# Recognition of the ESRP2 RRM domain by an antibody Fv

The surface covered by this antibody lay on an RNA recognition motif (RRM) of human epithelial splicing regulatory protein 2 (ESRP2). It combined loops and neighbouring strands, offering exposed backbone, nonpolar patches and several charged side chains.

Target sequence: DCVRLRGLPYTATIEDILSFLGEAAADIRPHGVHMVLNQQGRPSGDAFIQMTSAERALAAAQRCHKKVMKERYVEVVPCST

Starting Fv: VH: QVQLVQSGAEVKKPGASVKVSCKASGYTFTDGFIHWVRQAPGQGLEWMGYIFPYDGRTNYHQNFKDRVTMTRDTSISTAYMELSRLRSDDTAVYYCARSEPDPDGAKGLDPWGQGTTVTVSS VL: DIVMSQSPSSLSASVGDRVTITCKSSQSLYYENDGKNFLAWYQQKPGKSPKLLIYWASTRESGVPDRFSGSGSGTDFTLTISSLQPEDFATYYCQQSLDGYTFGQGTKLEIK

Modelled complex:
Amino acid sequence: DCVRLRGLPYTATIEDILSFLGEAAADIRPHGVHMVLNQQGRPSGDAFIQMTSAERALAAAQRCHKKVMKERYVEVVPCST
Amino acid sequence: QVQLVQSGAEVKKPGASVKVSCKASGYTFTDGFIHWVRQAPGQGLEWMGYIFPYDGRTNYHQNFKDRVTMTRDTSISTAYMELSRLRSDDTAVYYCARSEPDPDGAKGLDPWGQGTTVTVSS
Amino acid sequence: DIVMSQSPSSLSASVGDRVTITCKSSQSLYYENDGKNFLAWYQQKPGKSPKLLIYWASTRESGVPDRFSGSGSGTDFTLTISSLQPEDFATYYCQQSLDGYTFGQGTKLEIK
């Protein structure tokens, strides 16, 4: 019931992620957006999004995979908890 | 061959607006971003923003966001930049330039249009 | 904005010389996701539009002569022309693309 976003632009914000997911953003659990930082506290390019169900996670991945955020193609794949 | 061809020179008075066109050829127009960069006489390059022709979304530099509008017409592969409330220090050559989305990030701007001279004088 | 500072602002050199131009950013241009520095170099001849030479700090754009090379990482970058040719008379700009787009102020290269 989660998806992994890979290849985020360096400047990506939670707002950018919600906008990128569009209609799928309605299926995110409360506080479900987790952006990953590296050991220096800088963006790593990954985020994990907790979805309300595995079905919703798969639908989000199918709809959004390899769409563009800012100037980057972003991968959206289902992930295990 | 990928090419960006811009509209001709403009002379404007302070307070007016200018709209510069940039016609793309040699690639799928909706696959790349169109950036606008200006250069005042004897000065360096100043990035103004970009538009993504696929869906029309824009990203404007803070210095221009309240005066610039970037649009496109995908049926004729043309991007537009409109700058309003012109001042004498908006006198510059305005370039369009392309970037393509890449999994490994931006590769820089290539190609560039030939430039459009906009002169703002009273 | 990430501020880009170039040095020198101008220089003169002879055909055949080795020329270096430096560019310094106000913060690191390295992005761990890609393992790349988002720094590009452009050449602009008088009356012409800029031409992309190098991207990702050290990758030469197709068709750019081997005498142009880029190096550096983080905040410090260098463009090198190994054997200056008459057609290399131009102004050179660095540009970051990590957070928006910012150009250095330019380095004018004059051929003696």
């Amino acid at each position: 019931d989660c998806v992994r976003l890979r290849g985020l632009p360096y400047t990506a914000t939670i707002e950018d992620i919600l906008s990128f997911l569009g209609e799928a953003a309605a299926d995110i659990r409360p506080h479900g957006v987790h952006m990953v930082l590296n050991q220096q506290g800088r963006p790593s390019g990954d985020a994990f999004i907790q979805m309300t169900s595995a079905e919703r996670a798969l639908a989000a991945a199918q709809r959004c995979h390899k769409k563009v955020m800012k100037e980057r193609y972003v991968e959206v794949v289902p992930c295990s908890t | 061959q990928v090419q960006l061809v811009q509209s001709g020179a403009e002379v404007k008075k302070p307070g007016a607006s200018v709209k510069v066109s940039c016609k793309a050829s040699g690639y799928t127009f909706t696959d790349g971003f169109i950036h606008w960069v200006r250069q005042a006489p004897g000065q360096g390059l100043e990035w103004m923003g970009y538009i993504f022709p696929y869906d029309g979304r824009t990203n404007y530099h803070q210095n221009f966001k309240d005066r610039v509008t970037m649009t496109r017409d995908t049926s004729i592969s043309t991007a537009y930049m409109e700058l309003s409330r012109l001042r004498s220090d908006d006198t510059a050559v305005y370039y369009c330039a392309r970037s393509e989305p890449d999994p490994d990030g931006a590769k820089g701007l290539d190609p560039w249009g030939q430039g459009t001279t906009v002169t703002v004088s009273s | 904005d990430i501020v880009m500072s170039q040095s020198p602002s101008s220089l003169s050199a002879s055909v055949g010389d080795r020329v270096t131009i430096t560019c310094k950013s106000s913060q690191s241009l390295y992005y761990e996701n890609d393992g790349k520095n988002f720094l590009a170099w452009y050449q602009q001849k008088p009356g012409k539009s800029p031409k992309l030479l190098i991207y990702w700090a050290s990758t030469r754009e197709s068709g750019v002569p081997d005498r142009f090379s880029g190096s550096g990482s983080g905040t410090d970058f260098t463009l090198t022309i190994s054997s200056l040719q008459p057609e290399d008379f131009a102004t050179y700009y660095c540009q970051q693309s990590l957070d928006g787009y910012t150009f250095g102020q330019g380095t004018k290269l004059e051929i003696k």

All structures and binding changes described here were predictions of a computational model, not experimental observations. Numbering is sequential along each chain rather than by an antibody scheme. Binder residues carry the label VH or VL, and unlabelled residues belong to the target. Each design was made from, and compared with, the best so far, called the current lead; initially this was the starting Fv.

## The light chain and the loops around Tyr10 and Gly45

The first design combined VH G105N, VL Y31E and VL Y101I. VH Gly105 had grazed Arg72, and VL Tyr101 had lain against Glu71 and hydrogen-bonded to it. VL Tyr31 had bonded to the Leu8 backbone while nestling among Pro9, Tyr10, Pro43 and Gly45. Together the swaps were predicted to be severely damaging, and no reliable pose emerged. Losing two aromatic hydrogen-bond donors was a plausible cause, but the individual effects could not be separated.

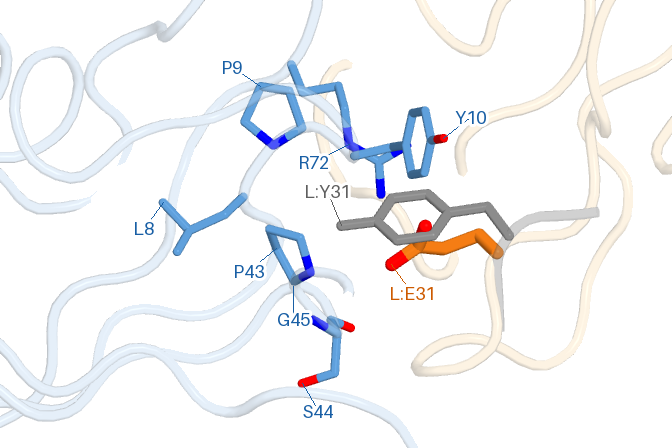
VL Y31E, with the old side chain gray, the new one orange and target residues, including Leu8, Pro9 and Tyr10, blue. Only one of the repeated predictions is pictured each time, with dashes for its possible hydrogen bonds; some don't hold up in repeat predictions, and the text doesn't count them.

VL Y31D alone replaced the same tyrosine, with its bond to Leu8 and its contacts to both loops. The modelled interaction became far weaker, with no dependable placement of the Fv. Aspartate was probably too short to fill the site, and its charge costly to shield from water.

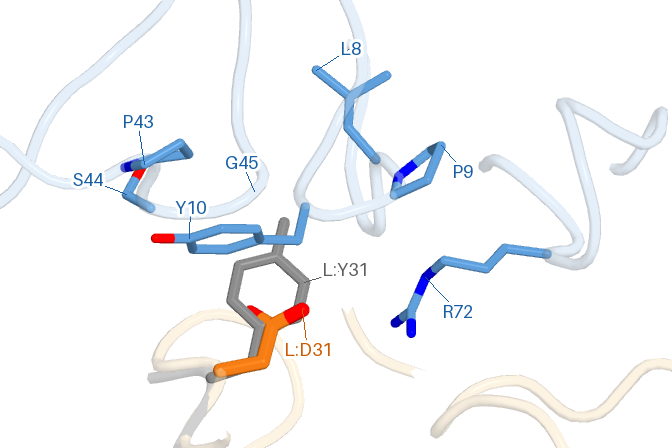
VL Y31D, overlaid on the earlier pose, near Leu8, Tyr10 and Pro43.

VL N33G removed a side chain that had rested on Gly45. The modelled interface deteriorated, and the pose became uncertain. Glycine may have both surrendered that contact and loosened the binder's loop, CDR-L1.

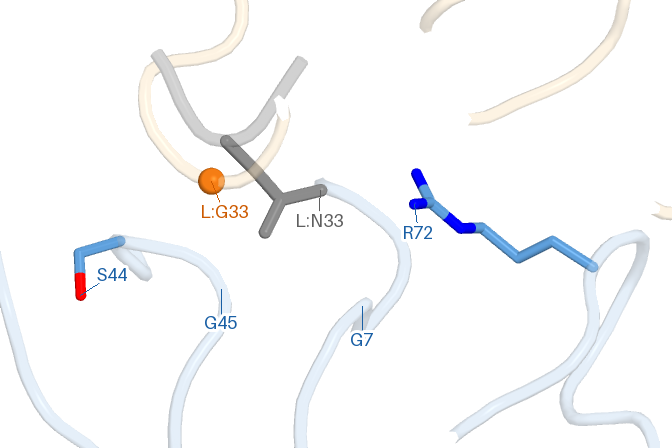
VL N33G beside Gly7, Ser44 and Gly45.

In the same loop, VL S28G replaced a serine that only brushed Arg42. The swap was predicted to be tolerated, without gain, so the starting Fv remained the current lead. The new glycine's backbone bonded to Arg42 while that of VL Tyr30 let go, suggesting an even exchange.

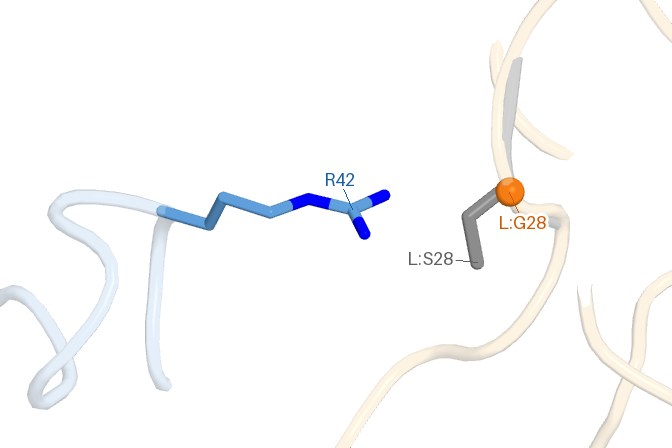
VL S28G next to Arg42.

## The Val68 and Glu71 patch and the Gly45 loop

The next design carried VH F52W, VH S99M and VL N33Y. VH Phe52 had leaned on Val68, VH Ser99 had scarcely reached Glu71, and VL Asn33 had touched Gly45. The modelled interface improved, and this design became the current lead. VH Trp52 still covered Val68, and VH Met99 settled against Glu71, which VH Tyr50 no longer touched. VL Tyr33 spread over Arg6, Gly7 and Gly45 and bonded to the Gly7 backbone. Flat rings suit the surface that glycines leave open, although no single swap could be credited.

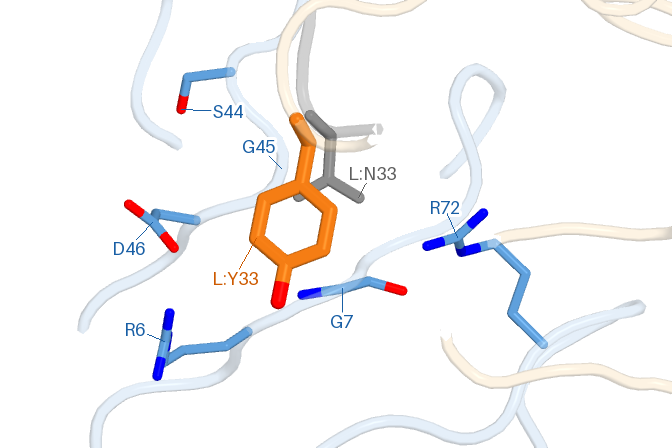
VL N33Y with Arg6, Gly7, Gly45 and Asp46.

## The light-chain surface from Arg72 to Thr11

VL Y31R exchanged the tyrosine that now bonded to the backbones of both Leu8 and Gly45, amid Pro9, Tyr10 and Pro43. The modelled interface deteriorated sharply, leaving no trustworthy pose. Arginine can donate hydrogen bonds, but its flexible, charged side chain presumably could not reproduce the ring's fit.

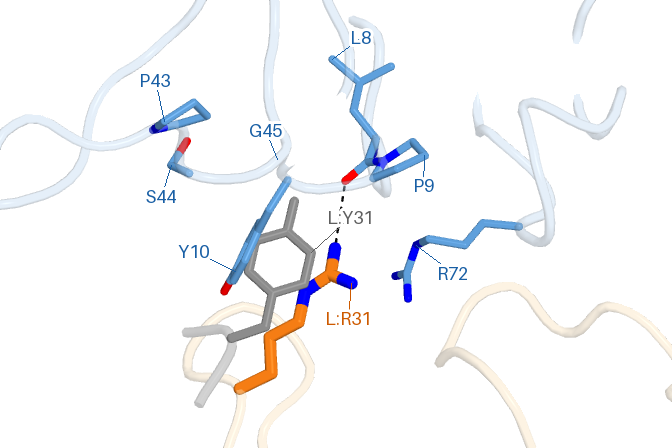
VL Y31R among Leu8, Pro9, Tyr10 and Gly45.

VL F38W enlarged a ring in glancing contact with Arg72. The modelled interaction was essentially unchanged, and the swap was not kept. Tryptophan engaged Arg72 no more closely, so the added bulk apparently found little use. Nearby, VL Tyr33 lost its bond to Gly7.

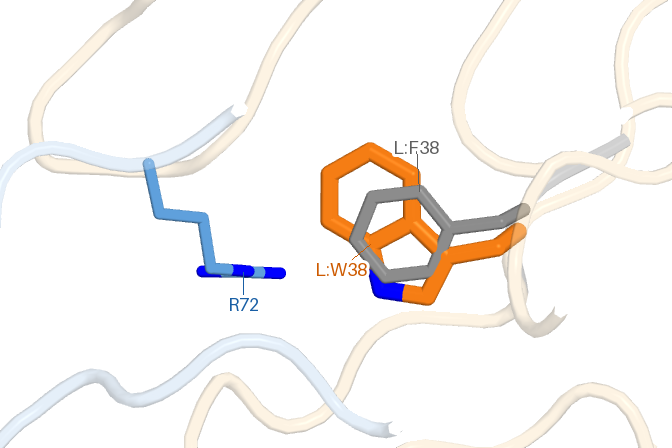
VL F38W near Arg72.

VL Y31V put a small, branched side chain in place of the ring that bridged Leu8, Pro9 and Tyr10 to Pro43 and Gly45. It was predicted to be damaging, though less so than the charged replacements. Valine reached only Tyr10, and the pose shifted. VH Asp31 gained a backbone bond to Tyr73 and VH Tyr50 engaged Glu71, but VH Phe33 left Lys70, VH Arg57 lost its bond to Val68, and VL Ser28 lost one to Arg42. Nonpolar character seemed insufficient without tyrosine's reach.

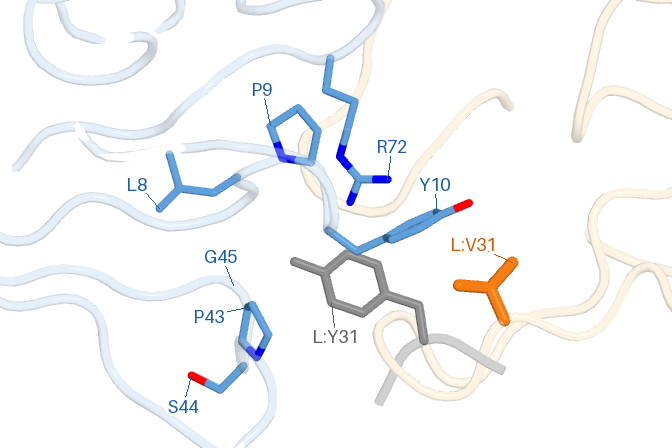
VL Y31V with Pro9, Tyr10 and Pro43.

In CDR-L3, VL D99H altered a residue lying against Thr11. The modelled interface neither improved nor deteriorated appreciably, and the current lead stood. Histidine touched Tyr10 instead, and VH Pro101 gained contact with Val68. These gains may have been offset elsewhere: VL Ser28 and VL Tyr30 lost backbone bonds to Arg42, and VL Tyr31 drew away from Pro9.

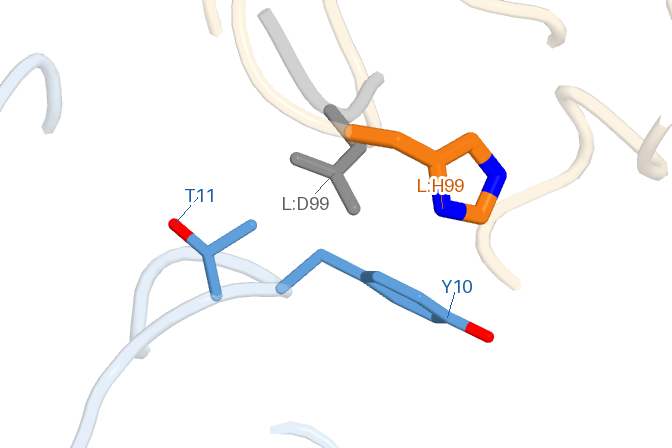
VL D99H beside Tyr10 and Thr11.

VL Y33H shrank the ring that covered Arg6, Gly7 and Gly45 and bonded to Gly7. This swap was predicted to be tolerated, but brought no advantage and was not carried forward. Histidine gave up Arg6 while retaining the bond and both glycine contacts, which suggested that the glycines were the more useful part of this patch.

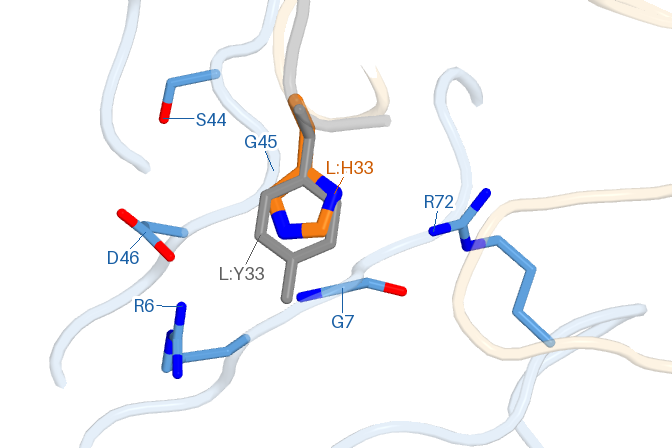
VL Y33H near Arg6, Gly7 and Gly45.

VL L98Y introduced an aromatic ring where leucine had pressed against Tyr10. The modelled interaction grew much weaker, and no convincing pose remained. The longer, more rigid side chain may have crowded Tyr10, which also supported VL Tyr31.

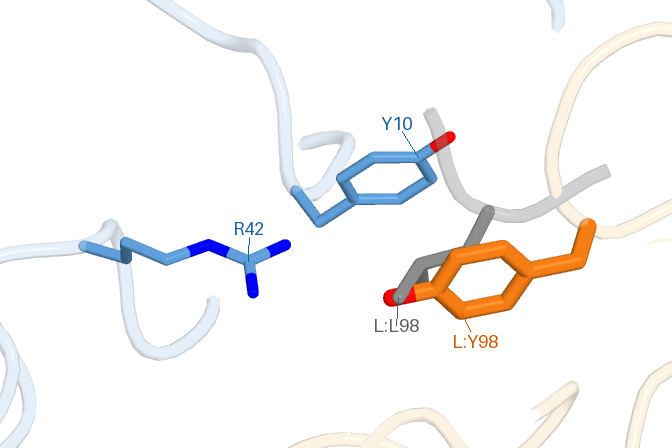
VL L98Y with Tyr10 and Arg42.

## The third hypervariable loops at Glu71, Tyr10 and Tyr73

VH M99S restored serine in place of the methionine lying on Glu71. The reversal was predicted to be advantageous, and the design became the current lead, retaining VH F52W and VL N33Y. Serine made no persistent target contact, but VH Tyr50 returned to Glu71 and hydrogen-bonded to it. Methionine had probably obstructed a better partner for the carboxylate. The gain came even though VL Ser28 lost its backbone bond to Arg42 and VL Tyr31 disengaged from Gly45.

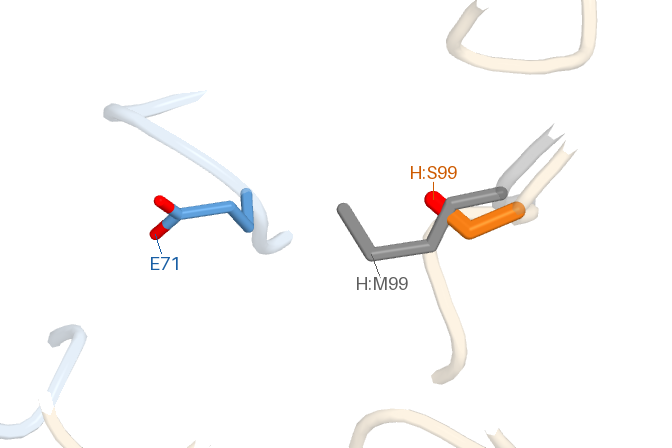
VH M99S next to Glu71.

On this background, VL L98Y again replaced the leucine adjoining Tyr10. It was predicted to be highly damaging, with no reliable bound arrangement. The difficulty thus appeared local to the light chain, unrelieved by the change near Glu71.

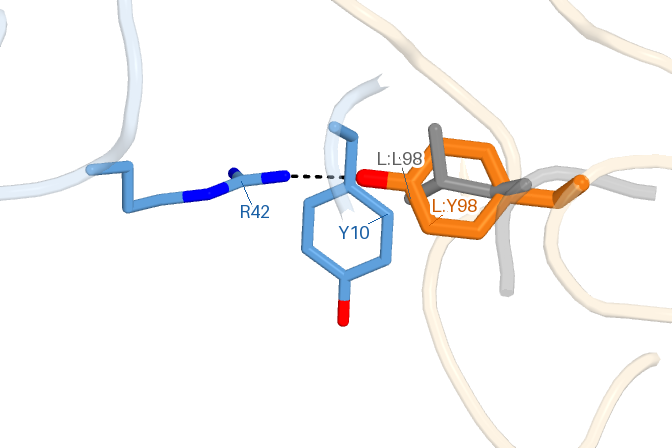
VL L98Y shown beside Tyr10 and Arg42.

VH P101V changed a CDR-H3 proline that rested on Tyr73. The modelled interaction got stronger, making this the current lead. Valine kept the Tyr73 contact, while VH Arg57 gained a bond to the Lys70 backbone and VL Ser28 bonded to Arg42 through both backbone and side chain. Releasing proline's backbone constraint may have let the Fv settle better, since the local contact alone did not explain the gain.

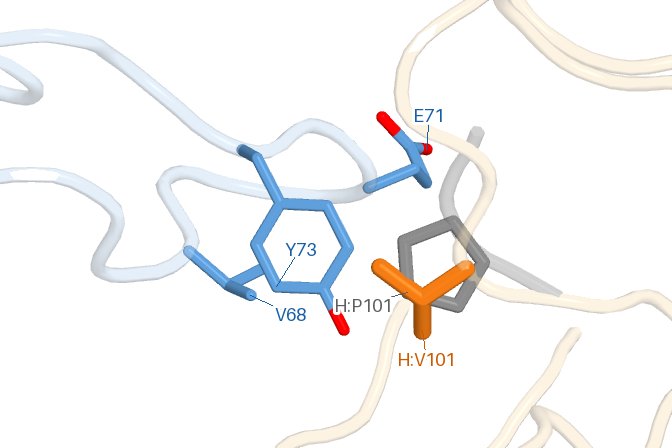
VH P101V with Val68, Glu71 and Tyr73.

## The charged residues Arg42, Glu71 and Arg72 and their surroundings

Another design joined VH Y50F, VL S28D and VL L98A. The original residues had, respectively, bonded to and lain against Glu71, bonded to Arg42, and touched Tyr10. The modelled interface deteriorated greatly, and its geometry could not be assigned with confidence. Loss of the hydroxyl facing Glu71, altered bonding at Arg42 or a gap beside Tyr10 could each have contributed.

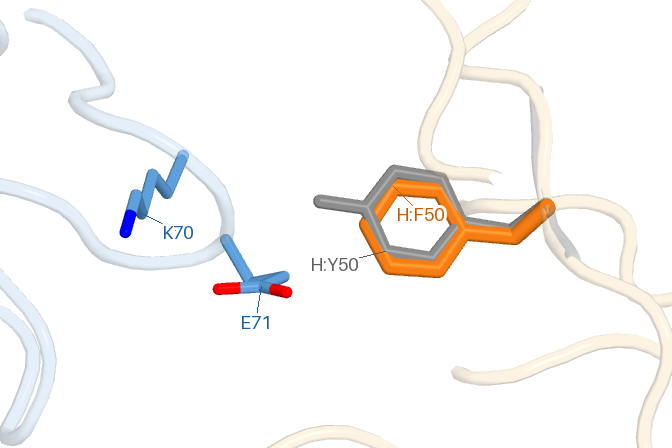
VH Y50F, superimposed on the earlier pose, near Lys70 and Glu71.

VL Y31F, VL D34Q and VL L98Y together changed the tyrosine bonded to Leu8, the aspartate salt-bridged to Arg72 and the leucine against Tyr10. A far weaker modelled interaction resulted, without a credible pose. VL L98Y might have sufficed, given its effect alone, so the costs of removing the hydroxyl and the charge remained unknown.

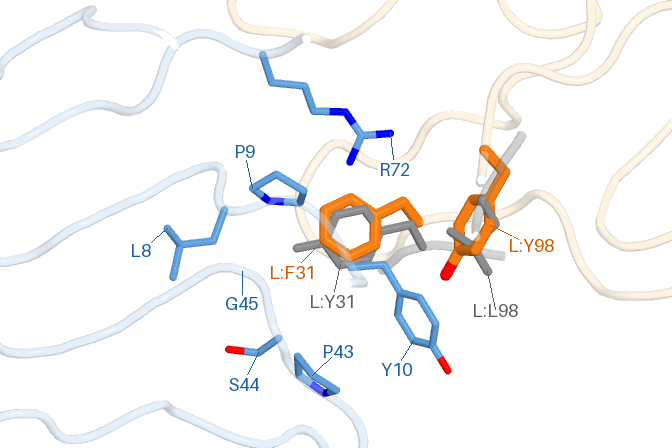
VL Y31F and VL L98Y with Leu8, Tyr10, Pro43 and Arg72.

VH V101A, VH D110G and VL D34E altered the valine on Tyr73, an aspartate with no lasting target contact, and the salt-bridge partner of Arg72. The combination was predicted to be very damaging and yielded no secure pose. Reduced packing, a reshaped CDR-H3 base or an overlong acidic side chain were all possible causes, none tested alone.

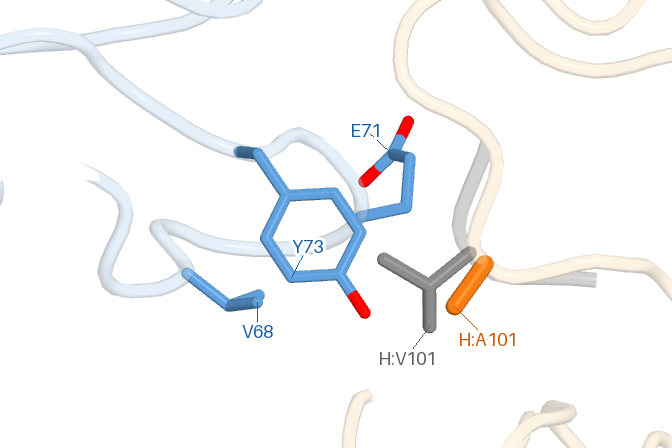
VH V101A near Val68, Glu71 and Tyr73.

VH Y50K placed a positive charge where tyrosine had both flanked and hydrogen-bonded to Glu71. The modelled interaction got weaker, and the current lead was retained. Lysine formed a salt bridge with Glu71 and the VH Pro103 backbone bonded to Arg72, but VH Arg57 lost its bond to Lys70. The ion pair apparently did not repay the lost ring packing and the cost of stripping water from the charges.

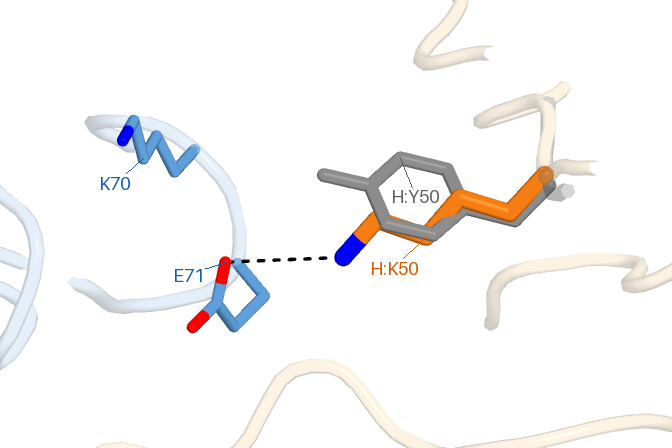
VH Y50K beside Lys70 and Glu71.

## The interface as a whole

The best design overall carried VH F52W, VH P101V and VL N33Y. Its modelled interaction was far stronger than that of the starting Fv, and its interface was predicted with confidence.

Final Fv: VH: QVQLVQSGAEVKKPGASVKVSCKASGYTFTDGFIHWVRQAPGQGLEWMGYIWPYDGRTNYHQNFKDRVTMTRDTSISTAYMELSRLRSDDTAVYYCARSEVDPDGAKGLDPWGQGTTVTVSS VL: DIVMSQSPSSLSASVGDRVTITCKSSQSLYYEYDGKNFLAWYQQKPGKSPKLLIYWASTRESGVPDRFSGSGSGTDFTLTISSLQPEDFATYYCQQSLDGYTFGQGTKLEIK

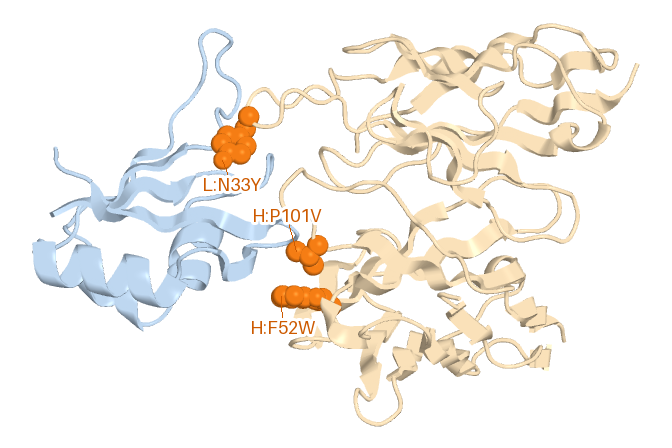
The whole final complex, with the target pale blue, the binder pale orange and side chains that differ from the start as orange spheres.

On the light chain, the predictions favored VL Tyr31 between the Tyr10 and Gly45 loops, bonded to the Leu8 backbone, with VL Leu98 alongside Tyr10. Over Gly7 and Gly45, tyrosine and histidine served about equally at VL position 33. VL Asp34 paired with Arg72, though its importance was never isolated. VL positions 28, 38 and 99 each accepted the one swap tested there alone.

On the heavy chain, the predictions favored VH Tyr50 at Glu71, a small VH Ser99 that seemed to leave it room, and valine over proline at VH position 101 against Tyr73. VH Trp52 covered Val68, but its contribution could not be separated from that of VL Tyr33.

The choices to avoid were charged or small residues at VL position 31, glycine at VL position 33, tyrosine at VL position 98, methionine at VH position 99 and lysine at VH position 50. Overall, the modelled surface preferred uncrowded rings that could both pack and hydrogen-bond, even where an opposite charge looked like the natural partner.